# An antibody Fv against a Treponema helix-turn-helix protein

The surface covered by this antibody Fv, on a helix-turn-helix domain protein from Treponema, was mostly helical. It ran from an N-terminal helix rich in charged side chains to a polar helical patch and the loop beyond it.

Target sequence: MTNEEIHRYVIEKIRLARISKGLSQLEVCTRGNFSQSFYTHVESGRNQPSLMTIIRIAEVLETNPREFFPESEIKSKSEIKKEIAALLEAL

Starting Fv: VH: QITLKESGPTLVKPTQTLTLTCTFSGFSVSNSRFEASWIRQPPGKALEWLASIYFHNINVNNPSLKSRLTVTKDTSKNQVVLTMTNMDPVDTATYYCARVDMTYGFDGPLDIWGQGTLVTVSS VL: DIQMTQSPSSLSTSVGDRVTITCRASQDIIDYLAWYQQKPGKAPKLLIYAADSLESGVASRFSGSGSGTDFTFTISSLQPEDVATYFCQQYVDIPFTFGQGTKLEIK

Computed backbone of the complex, before any changes:
Amino acid sequence: MTNEEIHRYVIEKIRLARISKGLSQLEVCTRGNFSQSFYTHVESGRNQPSLMTIIRIAEVLETNPREFFPESEIKSKSEIKKEIAALLEAL
Amino acid sequence: QITLKESGPTLVKPTQTLTLTCTFSGFSVSNSRFEASWIRQPPGKALEWLASIYFHNINVNNPSLKSRLTVTKDTSKNQVVLTMTNMDPVDTATYYCARVDMTYGFDGPLDIWGQGTLVTVSS
Amino acid sequence: DIQMTQSPSSLSTSVGDRVTITCRASQDIIDYLAWYQQKPGKAPKLLIYAADSLESGVASRFSGSGSGTDFTFTISSLQPEDVATYFCQQYVDIPFTFGQGTKLEIK
């Protein structure tokens, strides 16, 4: 995934988590001490939230912040070496 | 030139499942900036947003219809598909697909609409 | 849900007149507002986005203004082809909601 795709994924997960808790954007702002325009622009994608902003949102939503991130398939050195070996065999 | 066209049945019986297809021309549904919405309009009434889908097949549904709606993307046919279960006469409406303009963020207006298809739900 | 309330529900006026339609949101939506035109039997057409930005290819007699909760749509000089229903829509939060519409007629 590109950085923009990850950004969008995180924002949509935050929005869905908020809605599942029955909270308005204003209620999140009140509980998390955010300005309303700042938080609204975070959810719309106009603002890119800092890590600390994401953590604070997760606290307000009583949600583990890792739930906002896509699963990453970071390949091990062993897996990378297997792929390189396979490509070399195909030559 | 980008165009959208809805296709599917025009008559559905109560309790049946509706499947509508939106075909994109001139724009790829695989584009990383792709987002589309389904909207309906009952005769003589206001427009109602149903659901949206974006590039990684995550769809967001109107909470009032939550478990009834599924939106999927068929990249091989350049199509978006709406499935709506347990149809009722109150669901009679013209159904539209529309593209979301993402120029200034991920939420945006609906800048290109299909012509719409009237779906009547009656016994 | 964010409710969008338009006023008036219908309007009958003369060619060349200034037309004003208002839209009120039940909570602050900043500038996340669009205006659409819908002619009978046709799909809506986007006219205005971000409260006051004119969509490309749309006639300059159409304009929008406002922010927060109170928004205004204006046709500076009504033309015969402007007979339609006009809708506002918020796109700040799901469910994205539309106003009930304003039917514009020529008299």

The heavy chain lay mainly along the first helix, from E4 to L16, with CDR-H3 reaching across to S44 and G45. The light chain covered R15, R18, I19, Q25 and the patch from Q36 to R46. Binder residues carry the prefix H: or L:, target residues have none, and numbering is sequential along each chain.

All structures and outcomes here were computed, and experiments might show something different. Each trial was compared with the template, the best design up to that point.

## The CDR-L1 edge and CDR-H3

In trial 1, the L:D28Q variant was predicted to bind about as well as the starting template. Glutamine rested against Q36 as aspartate had, suggesting that this contact did not need a charge. The swap was not kept.

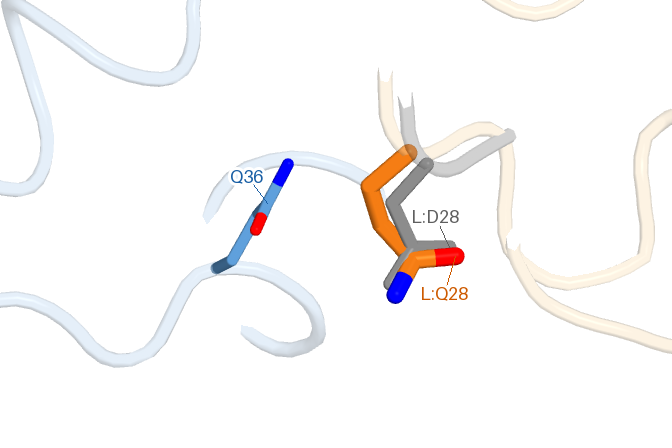
L:D28Q beside Q36, with the old side chain in gray, the new one in orange and the target in blue. Each close-up shows one of several predicted models, with close polar atoms joined by dashes; the text counts only contacts that most of the models share.

Trial 2 set H:P109H against the template, and modelled binding came out about the same. Neither residue held a steady contact with the target. Contacts shifted elsewhere with no apparent net benefit, and proline stayed.

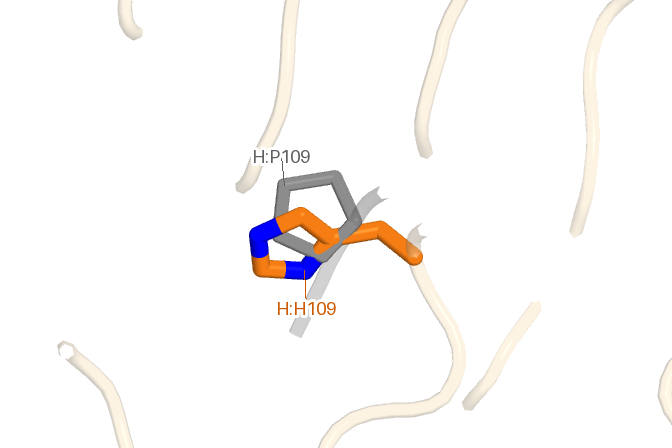
H:P109H, with no target residue near enough to be drawn.

Trial 3 gave reason to expect that H:F106W made binding neither stronger nor weaker. Tryptophan kept the contacts with H7, R8, S44 and G45, reached I11, and added hydrogen bonds to the backbone of E43 and S44. Losses elsewhere, including the salt bridge from H:R33 to E4, may have offset these gains. Phenylalanine was retained.

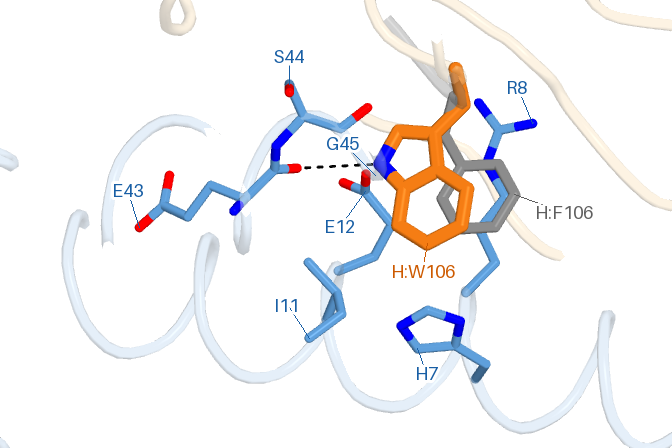
H:F106W among H7, R8, I11, E43, S44 and G45.

## The target's arginines and their neighbours

In trial 4, H:E35L + L:D31F seemed, in the model, to bind far less strongly than the template. H:E35 had formed a salt bridge with R8, and L:D31 with R46. Hydrophobic replacements could not pair with those charges, a plausible cause, but the variant had no reliable pose and neither swap could be blamed alone.

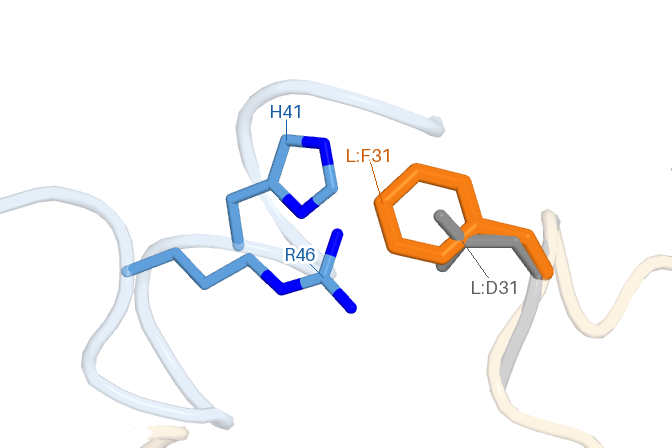
L:D31F near H41 and R46, with the variant laid onto the template's pose.

Trial 5 showed what L:I30Y + L:D93F did to this binder: it sharply lowered predicted affinity. L:I30 had sat against S37, T40 and H41, while L:D93 had paired with R15 and R18. Removing the acid would relieve its closeness to E43, but lost charge pairing or added bulk probably cost more. The variant could not be placed with confidence.

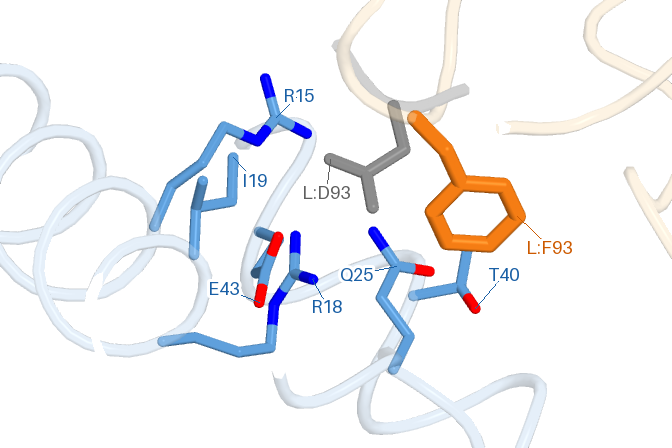
L:D93F overlaid on the template's pose, near R15, R18, Q25 and E43.

Under H:F55W + H:D107H, in trial 6, computed binding was far better. Where H:F55 had touched E5, the larger indole spread over M1, E5 and R8. H:H107 gave up the aspartate's salt bridge to R15 but stayed against S44, adding a hydrogen bond between their backbones.

The surroundings also rearranged. H:Y54 left R8 and hydrogen-bonded to R15, while R8 lost its salt bridge with H:E35 and gained a bond to the backbone of H:S32. Broader packing and a replacement partner for R15 may explain the gain, though the swaps were not tested separately. Both entered the template.

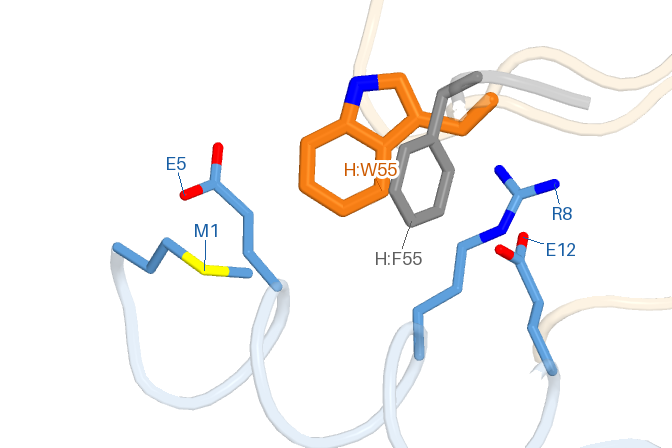
H:F55W beside M1, E5, R8 and E12, with the old binder laid onto the new pose.

## The light chain's patch, from R18 to R46

In trial 7, the L:D31W + L:V92H variant was predicted to bind far worse than the new template. L:D31 had paired with R46, and L:V92 had touched T40 while its backbone bonded to Q25. No dependable pose emerged. As in trial 4, an aromatic had replaced the acid facing R46, though histidine might also have fitted poorly near T40.

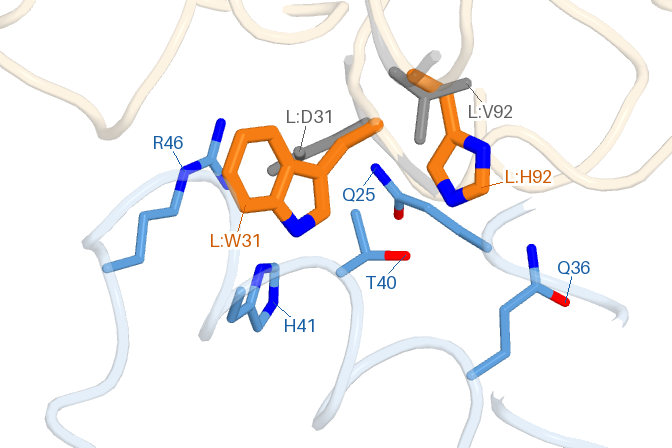
L:V92H and L:D31W overlaid on the template's pose, near Q25, Q36, T40, H41 and R46.

Trial 8 compared H:F34M + L:D93S with the template, and modelled binding was much weaker. H:F34 had bonded to R8 through its backbone, which methionine could in principle also do. Serine, however, could not reproduce the salt bridge from L:D93 to R18 and might have missed Q25. That made the acid a reasonable suspect, but the pose was uncertain and a change in CDR-H1 shape remained possible.

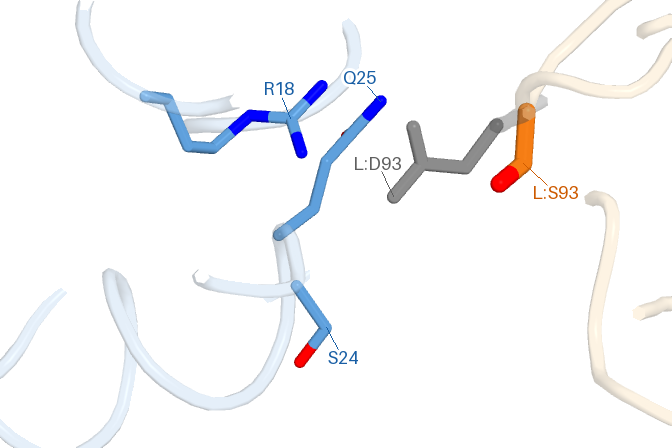
L:D93S beside R18, S24 and Q25.

In trial 9, H:G105R + L:I30N was expected to weaken binding. Isoleucine had packed against S37 and T40, whereas the polar asparagine only grazed the patch. Arginine, like the glycine before it, made little contact, and it brought a positive charge near R46. Either looser packing or repulsion could have contributed.

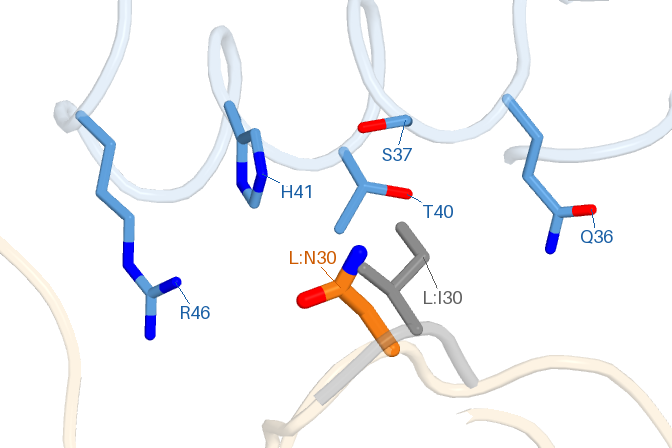
L:I30N near Q36, S37, T40, H41 and R46.

In trial 10, H:M102T + L:Y32A appeared in the prediction to bind far less strongly than the template. L:Y32 had lain against T40, H41, S44 and R46, hydrogen-bonding to all but T40, and alanine kept no steady contact. Methionine and threonine at H:102 both merely brushed R8, so the missing tyrosine was the likelier cause. The template remained that of trial 6.

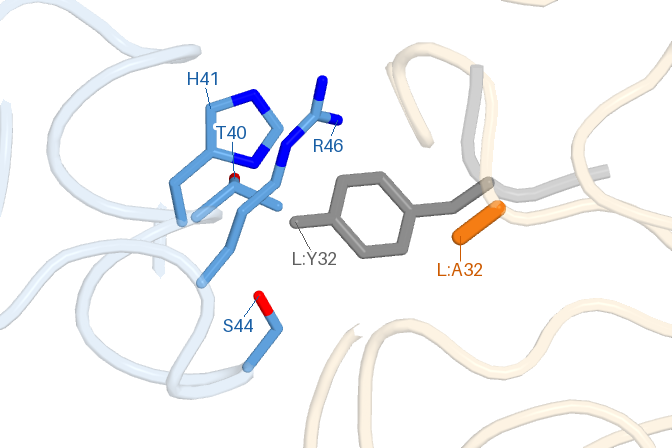
L:Y32A facing T40, H41, S44 and R46.

## The start of the first helix and the G45 loop

Trial 11 introduced H:S32F, which raised predicted affinity. Phenylalanine preserved the contact with E5 and the backbone hydrogen bond to R8, and extended the packing to E4. The ring probably covered the aliphatic portions of these glutamates, since even charged residues offer nonpolar surface. This single swap was carried forward.

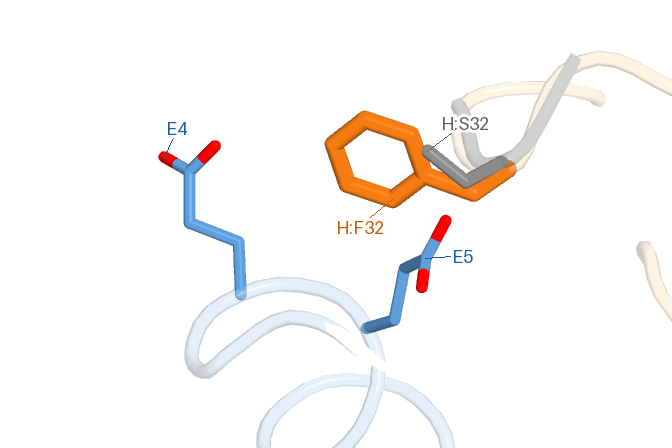
H:S32F beside E4 and E5.

Under H:W55P + H:G105Y, in trial 12, computed binding was far worse. Proline touched R8 and E12 but lost the tryptophan's reach to M1 and E5, and H:F34 lost its backbone bond to R8. Tyrosine gained contact with G45, evidently too little to compensate. Both introducing proline and removing glycine restrict a backbone, so either loop may also have been strained.

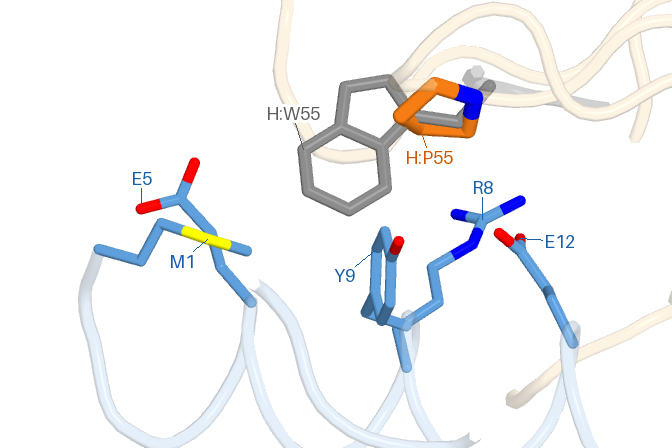
H:W55P near M1, E5, R8, Y9 and E12.

In trial 13, the H:F106H + L:A50Y variant was predicted to bind much worse. H:F106 had nestled against E4, H7, R8 and I11, with a backbone bond to S44; histidine instead lay against G45 and R46. The new tyrosine pressed on R46, which alanine had scarcely reached, and L:Y32 lost its hydrogen bond there. Lost helix packing and crowding at R46 were both plausible causes.

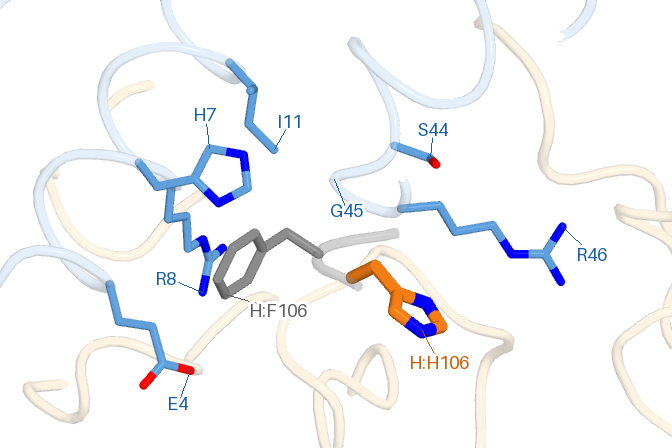
H:F106H with E4, H7, R8, I11, S44, G45 and R46.

## Along the first helix, Q25 and R46

Trial 14 set H:R33L + L:V92D against the template, and modelled binding was far weaker. Leucine forfeited the salt bridge to E4 and only skimmed R8, while H:F106 slipped off E4 and I11. Aspartate kept the backbone bond to Q25 and added a side-chain bond, but lost valine's contact with T40. The added polar contact apparently could not repay these losses.

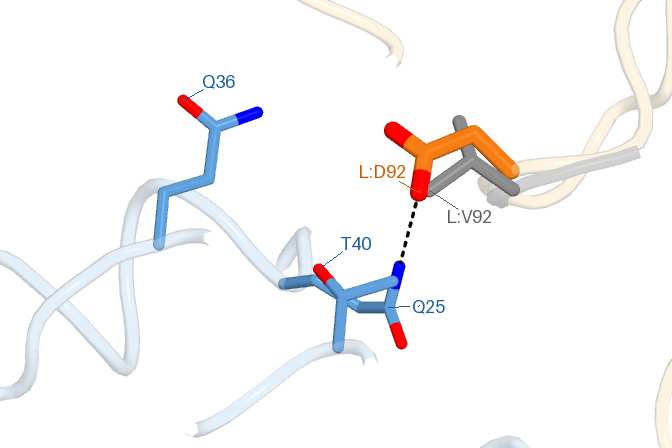
L:V92D near Q25, Q36 and T40.

Trial 15 gave reason to expect that H:I58W + H:Y104E made binding stronger. Isoleucine had touched only L16, whereas tryptophan stretched across Y9, E12, K13 and L16. Glutamate packed against R46 and formed a salt bridge where tyrosine had hardly made contact. Each swap looked suited to its site, though their shares of the gain were unknown. Both were kept.

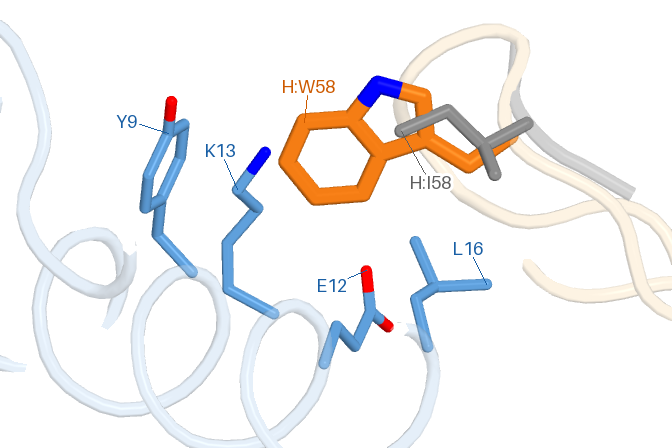
H:I58W against Y9, E12, K13 and L16.

## The whole interface

The best design overall came from trial 15 and carried H:S32F + H:F55W + H:I58W + H:Y104E + H:D107H, with the light chain unchanged. It was predicted to bind far better than the start, and its interface was modelled with confidence.

Final Fv: VH: QITLKESGPTLVKPTQTLTLTCTFSGFSVSNFRFEASWIRQPPGKALEWLASIYWHNWNVNNPSLKSRLTVTKDTSKNQVVLTMTNMDPVDTATYYCARVDMTEGFHGPLDIWGQGTLVTVSS VL: DIQMTQSPSSLSTSVGDRVTITCRASQDIIDYLAWYQQKPGKAPKLLIYAADSLESGVASRFSGSGSGTDFTFTISSLQPEDVATYFCQQYVDIPFTFGQGTKLEIK

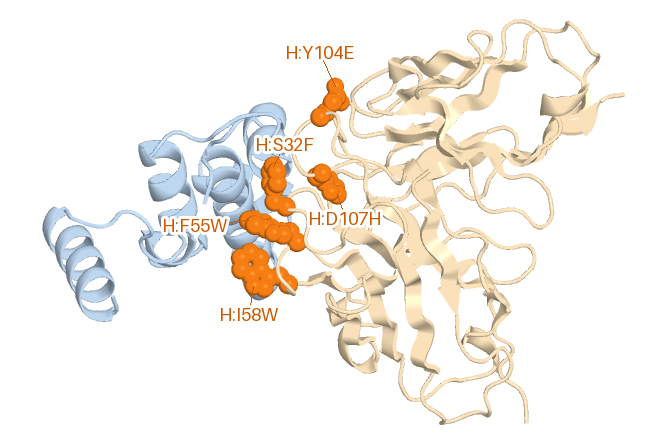
The final complex, with the target in pale blue, the binder in pale orange and the side chains that differ from the start as orange spheres.

Along the first helix, the predictions favored broad aromatic side chains: H:F32 over E4 and E5, H:W55 over M1, E5 and R8, and H:W58 from Y9 to L16. Only the gain from H:F32 was isolated. At H:106, phenylalanine and tryptophan served about equally in the starting background.

Around that packing, they favored complementary charges: H:R33 for E4, H:E35 for R8 (a bridge present again in the final model), L:D93 for R18, and L:D31 and H:E104 for R46. R15 could apparently do without an acid at H:107, where histidine lay against S44 while H:Y54 bonded to the arginine. On the polar patch, the preferred designs kept L:Y32 for packing and hydrogen bonds, with aliphatic L:I30 and L:V92 against T40.

The cautions all came from paired swaps, so they are less certain for any one position. The predictions disfavored variants that removed the acids at L:31 or L:93, replaced H:R33 or H:E35 with leucine, cut back the aromatics at L:32, H:55 or H:106, or put polar or bulkier side chains at L:30 and L:92.